# Side-chain changes in a minibinder for dolichyl-phosphate beta-glucosyltransferase

Our target is dolichyl-phosphate beta-glucosyltransferase from the Parcubacteria group.

Target sequence: MKERDDIVVSVIIPLYNEEQRLHKTFAAIEQFGFTHGVHPFEIVFVDDGSRDATVKLVRAFIANFLGARLVSHPKNLGKGAAVRTGMLAARGAWRLFADADMATDLSEFRKFIPFFSSGAPVIIGSRRIYGAEVLVHQSRLREIMGGVYTMLANFFTGASVSDFTCGFKCFRADAAHAIFSRSRIARWSYDAEILFLAHRLGFAIQEVPVLWRNDGATRVRLWKDAPRAFFDLLLLRVYTAIGRYRLGAVEHISRNIS

Starting binder sequence: SAEEDLRRLAAYASVPARYLDKILPLFQDEELERFKREIGKMKEMSEYYLELSGKSDGEDAAFNLALARILRDFYDDLYAIYLKHKRLRERRKQ

The predicted pose of the binder on its target:
């Protein structure tokens, strides 16, 4: 049996049909082990029902990389579901999820480490300083849509953050368990749900500016997914109102027991 | 196209207003004031793009002006909703 105290950091990497980019992912993981001062660590790959060579490539990597493992879904359930699975399966005192495309390089984690001692149990990357659009009014439009989403998400969640959707977020183990044992949104606004739950459970959220590399595809996702993202924000309030998040019951039980 | 993108933004903006008018009665007074603060940032964005349109040429200026107008219209709609619900709450306290 492996004790949680033996592992300082778990890195959760959700995967769905990533065969073409996994070489970047594996290279970044190997460099992470050499960069800075978070030892011992583990890697938790979460395969979300891939149909390509993703699982085969991951198993080959695991065979030669100590401290990596794979958890698989029987079918594609959504990125939020894959993150949830990894966060609950992880054994580290701090649990980072990061996108397989390495749009935020794993070396950026060094910027999070100083905050482990400051008491903020949730530490998230923010692109608002480093995610600037370079040219063209289409890039301006994407910035505006992201800003509108952030304003609405802050209204619905109360979290008061500058960036909900950066795929580089770290959770102390107790916060991860409390948040991800309650989370329900599998796909479009799972990030907003995570931070909503952090806020409602009283976990402080620290934003850290990160370097983020634009792959060029994010704008298309926003146009296709915007209506669903808004409906997920509405779902946060519905789930709260009908007791699905168990926020009052946990608070009520804690007060009565203590 | 730029025109198609502007049309999408306008459509994107109109959906929250309809739902927000129906659900704002479910929020506390502090949450209503949070709504006002968050939509105020949208007015700031509109002002930014209006200023940028004056510093831009040709198609860029026209695009930035259109963005500013869409954001201002969205803000105006949301602010009207805020005022409606603030007044309803003030009447309930009488």
């Amino acid at each position: 049996m492996k004790e949680r105290d033996d592992i300082v950091v778990s890195v959760i990497i959700p995967l769905y049909n990533e065969e073409q980019r996994l070489h970047k992912t594996f290279a970044a993981i190997e460099q992470f082990g050499f960069t800075h001062g978070v030892h011992p660590f583990e890697i938790v790959f979460v395969d979300d029902g891939s149909r390509d060579a993703t699982v085969k490539l991951v198993r080959a990597f695991i065979a030669n990389f100590l401290g990596a493992r794979l958890v698989s879904h029987p079918k594609n359930l959504g990125k939020g579901a894959a993150v949830r699975t990894g966060m609950l399966a992880a054994r580290g005192a701090w649990r980072l999820f990061a996108d397989a495309d390495m749009a935020t390089d794993l070396s950026e984690f060094r910027k999070f480490i100083p905050f482990f001692s400051s008491g903020a149990p949730v530490i998230i990357g923010s692109r608002r300083i480093y995610g600037a659009e370079v040219l063209v009014h289409q890039s301006r439009l994407r910035e505006i849509m992201g800003g509108v989403y952030t304003m609405l998400a802050n209204f619905f969640t109360g979290a008061s953050v500058s960036d909900f959707t950066c795929g580089f977020k770290c959770f102390r183990a107790d916060a991860a368990h409390a948040i991800f044992s309650r989370s329900r949104i599998a796909r479009w606004s799972y990030d907003a749900e995570i931070l909503f739950l952090a806020h409602r459970l009283g976990f402080a959220i620290q934003e850290v500016p990160v370097l983020w590399r634009n792959d060029g595809a994010t704008r298309v996702r926003l146009w296709k997914d915007a209506p669903r993202a808004f409906f997920d924000l509405l779902l946060l309030r519905v789930y709260t109102a009908i007791g699905r998040y168990r926020l009052g019951a946990v608070e009520h039980i804690s007060r009565n027991i203590s | 196209s730029a025109e198609e993108d502007l049309r999408r933004l306008a459509a994107y903006a109109s959906v929250p207003a309809r739902y927000l008018d129906k659900i704002l009665p479910l929020f506390q007074d502090e949450e209503l004031e949070r709504f006002k603060r968050e939509i105020g940032k949208m007015k700031e964005m509109s002002e930014y793009y209006l200023e940028l349109s004056g510093k831009s040429d040709g198609e860029d200026a026209a695009f930035n002006l259109a963005l500013a107008r869409i954001l201002r219209d969205f803000y105006d709609d949301l602010y009207a909703i805020y005022l409606k619900h603030k007044r309803l709450r003030e009447r309930r306290k009488q």

Every structure and outcome here is computed, and none has been tested by experiment.

## E38W

We begin in the binder's second helix, where E38 lies against the target's M151, N154 and F155, and we swap it for tryptophan. By the score, this candidate is far inferior to the starting design. It cannot be placed reliably on the target, so we have no new contacts to read. Perhaps the rigid indole ring is too bulky for a space that a flexible glutamate fits.

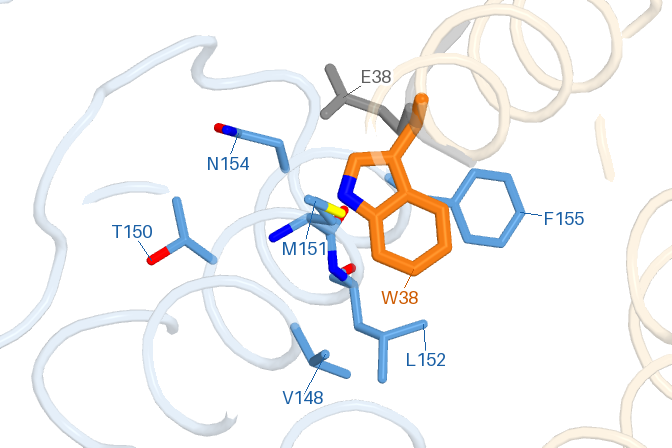
E38W laid onto the earlier design's pose, with the old side chain gray, the new one orange, and target residues including M151, N154 and F155 blue. The close-ups each come from a single predicted structure, whose polar contacts are dashed; a bond that most other predictions lack is treated as absent in the text.

## L9A

In the binder's first helix, L9 only grazes the target's L141, M145 and W223. What happens when we trim it to alanine? The candidate is far inferior by the score, and its position on the target becomes uncertain. Such light contacts hardly explain the loss, though the leucine may help fill out a continuous hydrophobic face.

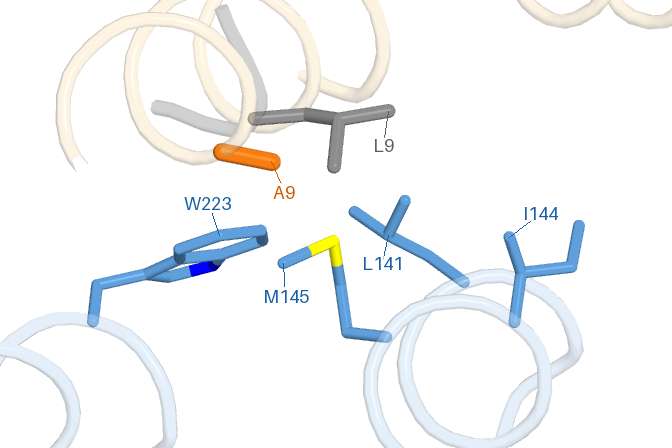
L9A beside target residues L141, I144, M145 and W223.

## N64Q

N64, in the binder's third helix, makes a hydrogen bond to the target's R140. Glutamine keeps the amide and adds a methylene. The score rates this far inferior to the running best, and no dependable binding arrangement emerges. Hydrogen bonds are sensitive to distance and angle, so the extra length may put the amide out of position.

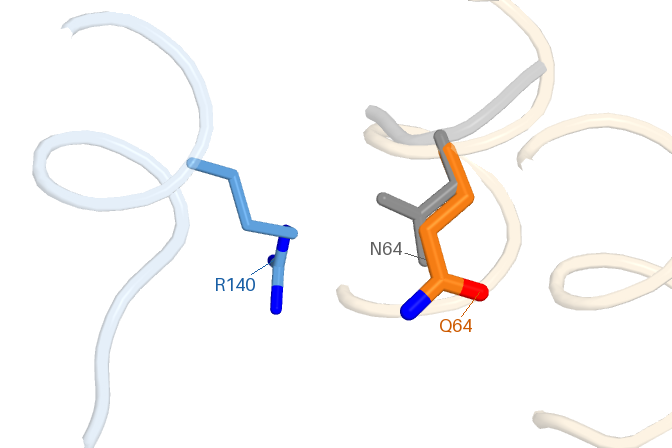
N64Q laid onto the earlier design's pose, next to target R140.

## K41E

Now we reverse a charge in the second helix, where the binder's K41 rests against the target's M151. The glutamate candidate comes out far inferior by the score, with no trustworthy placement. Lysine's long hydrocarbon stem may cover methionine better than glutamate can, although the reversal could also upset charge interactions within the binder.

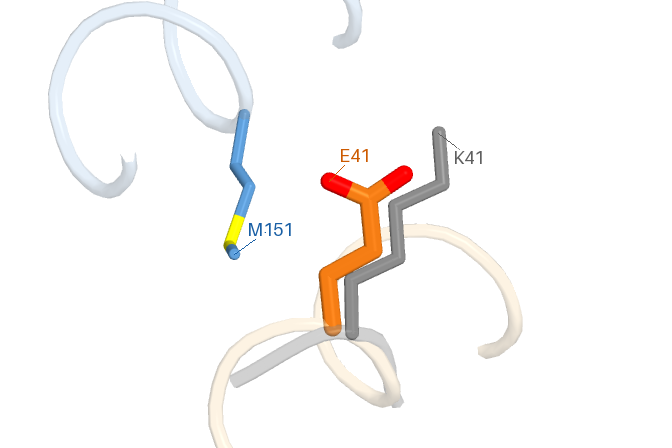
K41E laid onto the earlier design's pose, next to target M151.

## Y19M

The binder's Y19, in the first helix, leans on the target's F231 and L234. Methionine trades its ring for a flexible, nonpolar chain. This candidate is inferior by the score, and how it meets the target is unclear. One reading is that this version of the binder relies on the broad ring to settle against those hydrophobic residues.

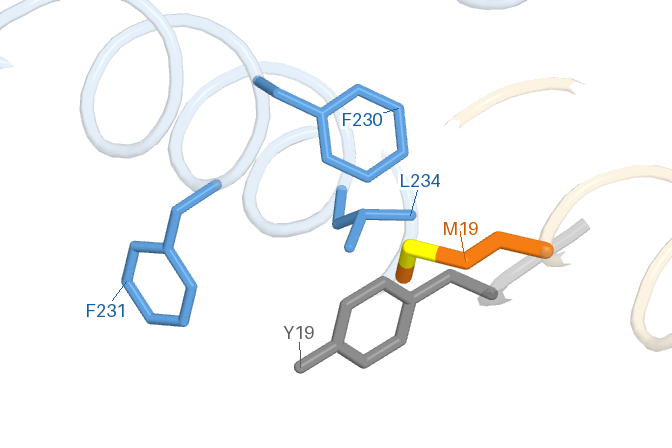
Y19M with target residues F230, F231 and L234.

## R8W

Earlier in that helix, the binder's R8 lies along the target's W223, and we change it to tryptophan. The score is about level, so the starting design remains the running best. W8 finds no lasting partner, while binder D5 loses target W223 and binder Y49 loses target R140. Putting one aromatic residue near another does not ensure that they stack.

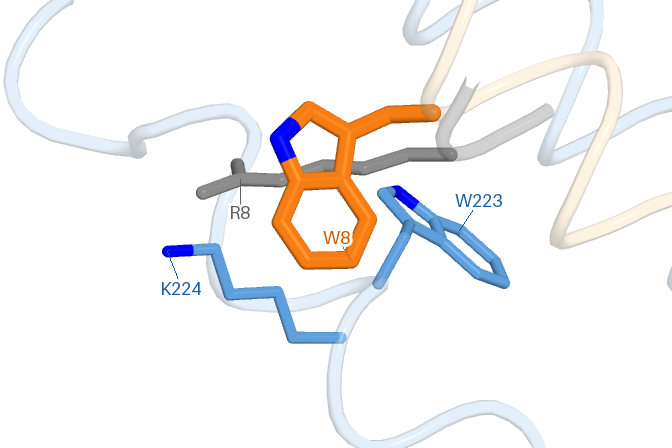
R8W with target residues W223 and K224.

## E31Q

E31, in the binder's second helix, forms a salt bridge with the target's R237. Glutamine has nearly the same shape but no charge. The result is far inferior by the score, and the modeled complex is too uncertain to interpret. Since the size scarcely changes, the negative charge is probably what matters, especially with the binder's positive R34 also close to that target arginine.

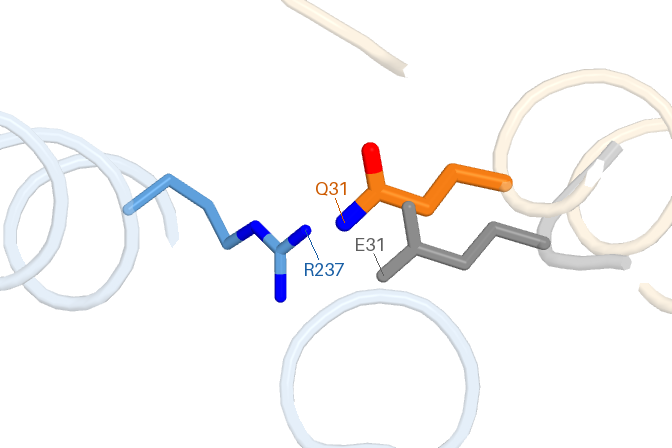
E31Q beside target R237.

## Q28S

The binder's Q28 sits in the loop between the first two helices and has no persistent contact with the target. We shorten it to serine. This candidate is superior by the score and becomes the running best, so we carry Q28S forward.

S28 has no regular target partner either, and binder Y49 loses its contact with target R140, so the contacts do not explain the gain. Serine often suits turns and helix starts, and it may help this loop position the helices.

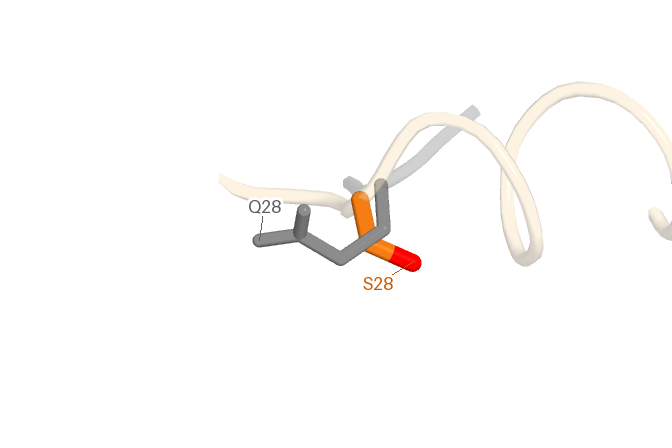
Q28S, with no target residue close enough to be drawn.

## L71H

In the third helix, the binder's L71 just brushes the target's V148. With histidine there, the candidate is far inferior to the running best by the score, and we get no reliable picture of the complex. A polar ring may be poorly tolerated in these hydrophobic surroundings, whether at the interface or among the binder's own helices.

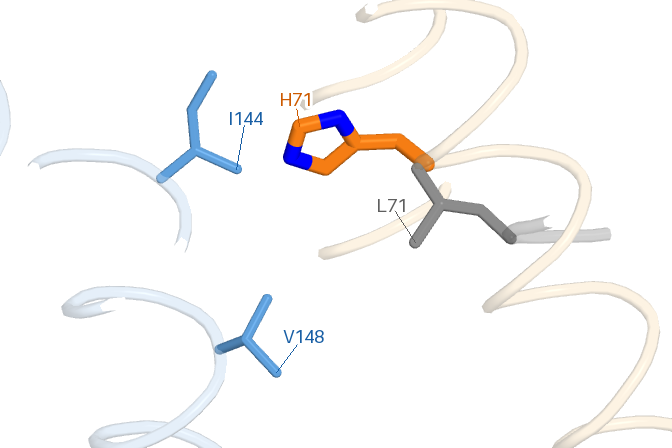
L71H with target residues I144 and V148.

## Y19T

We return to the binder's Y19, which in the running best touches the target's F230, F231 and L234, and try threonine. By the score this is far inferior, and the binder has no well-defined place on the target. As with methionine, losing the ring may remove packing that this design needs, and a short, polar side chain would do little to replace it.

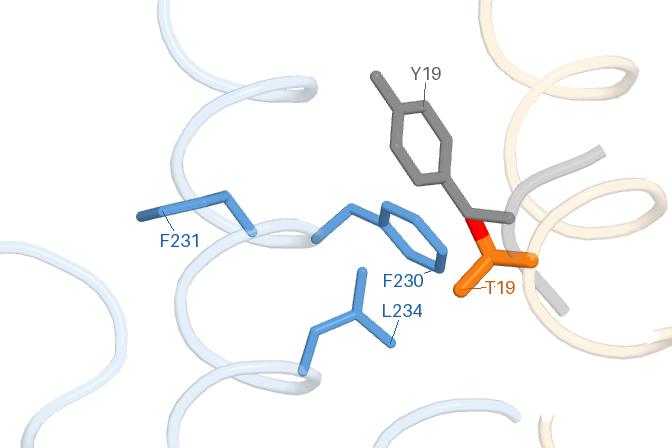
Y19T with target residues F230, F231 and L234.

## P16I

P16 lies within the binder's first helix, against the target's F230. We replace it with isoleucine. The candidate is far superior by the score, and P16I joins Q28S in the running best.

I16 keeps target F230 and also reaches target L152. Its neighbors adjust: binder L9 gains target I144, and binder Y12 gains target M145 and A226. Meanwhile, the binder's D5 and Y12 let go of target W223, including a hydrogen bond from Y12 to its backbone.

Two effects plausibly work together here. Isoleucine offers more hydrophobic surface to a nonpolar patch, and it restores the backbone NH that proline lacks, which should allow a more regular helix.

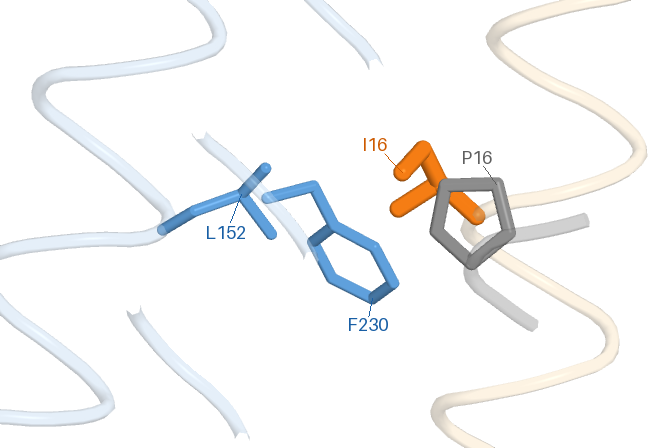
P16I with target residues L152 and F230.

## E38Q

Back in the second helix, the binder's E38 now touches the target's N154 and F155, and this time we try glutamine. The score is essentially unchanged, and we keep glutamate. Q38 holds the same contacts. Taken with the tryptophan candidate, which came from an earlier design, this suggests that size and flexibility count for more here than charge.

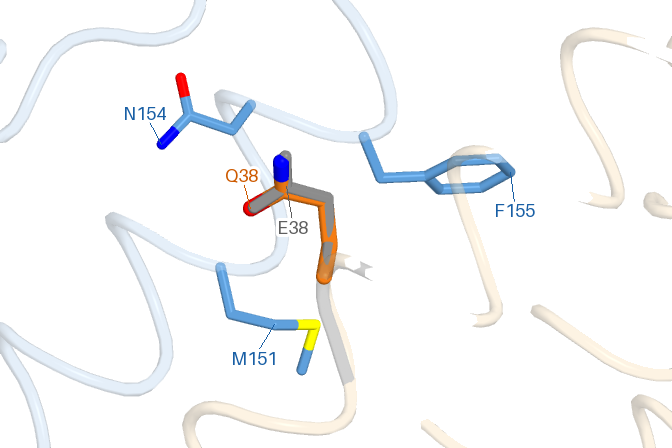
E38Q with target residues M151, N154 and F155.

## F35E

One turn away, the binder's F35 meets the target's F155, and we replace it with glutamate. That makes the candidate inferior by the score. E35 still touches target F155, but binder R34 loses its hydrogen bond to that residue's backbone. Farther off, binder L9 parts from target L141, and binder L71 from target I144. A carboxylate is probably a poor partner for the nonpolar ring, and the mismatch may shift the whole binder a little.

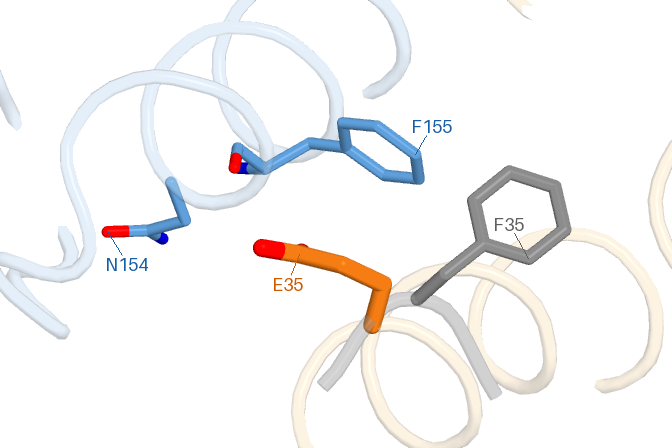
F35E with target residues N154 and F155.

## Y19V

The binder's Y19 now sits against the target's F230 and F231. How does valine fare? It roughly ties the running best by the score, and tyrosine stays. V19 retains target F230 but no longer reaches F231.

So the ring is dispensable in this design. Remember that methionine and threonine were tried with proline at binder position 16, and I16 may now make the packing at position 19 less critical. Because both the substitute and the background differ, we cannot separate their effects.

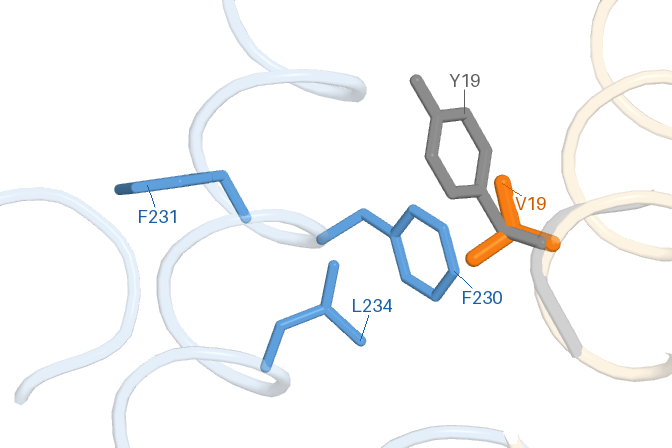
Y19V with target residues F230, F231 and L234.

## M42N

M42, in the binder's second helix, nestles against the target's V148 and M151. Asparagine is shorter and more polar. By the score the two designs are comparable, and we retain methionine. N42 only skims those target residues, while binder M45 moves from target I144 to V148. That shift may make up for some of the lost packing.

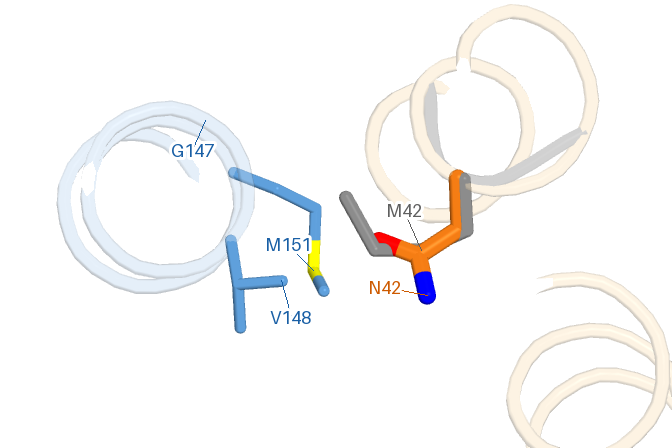
M42N with target residues G147, V148 and M151.

## L78V

In the third helix, the binder's L78 makes only glancing contact with the target's M151, and we shorten it to valine. This candidate is on a par with the running best by the score and is not carried forward. V78 has no sustained target contact, and binder F74 loses target V148. Those contacts seem to contribute little, and valine keeps the position hydrophobic.

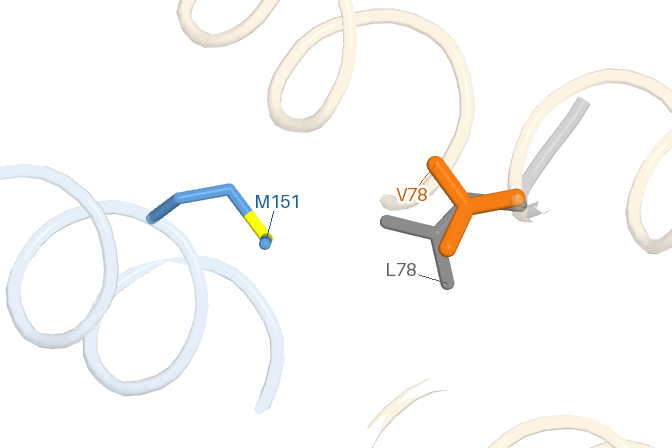
L78V near target M151.

## Q28S+P16I

The best design overall carries Q28S+P16I. It is far superior to the start by the score, and its interface is predicted with confidence.

Final binder sequence: SAEEDLRRLAAYASVIARYLDKILPLFSDEELERFKREIGKMKEMSEYYLELSGKSDGEDAAFNLALARILRDFYDDLYAIYLKHKRLRERRKQ

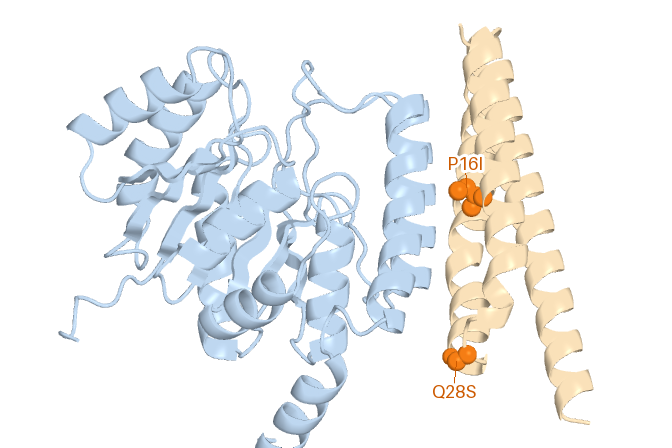
The whole final complex, with the target pale blue, the binder pale orange, and the side chains changed by Q28S+P16I as orange spheres.

## What this target wants from a binder

The predictions favor a broad hydrophobic face on well-formed helices. Isoleucine at binder position 16, against target L152 and F230, gives the largest gain. Around it, the binder's L20, I23, L24, F27 and F35 cover the target's F155 and F156, although of these only F35 was varied. Leucines at binder positions 9 and 71, both against target I144 in the final model, are preferred to the alternatives tried.

The predictions also favor specific polar side chains: a negative charge at binder position 31 for target R237, asparagine at binder position 64 for target R140, and lysine over glutamate at binder position 41, beside target M151. Serine is preferred at binder loop position 28, even without a target partner.

With I16 and S28 in place, the binder is predicted to tolerate Y19V, E38Q, M42N or L78V, each tried alone. Tyrosine remains the safer choice at position 19, since replacing it was costly in earlier designs.

As for what to avoid in the binder, the predictions argue against proline at 16, alanine at 9, a bulky ring at 38, and polar replacements at 35 or 71. They also warn that a conservative-looking change, such as neutralizing E31 or lengthening N64, can carry a large cost in predicted binding.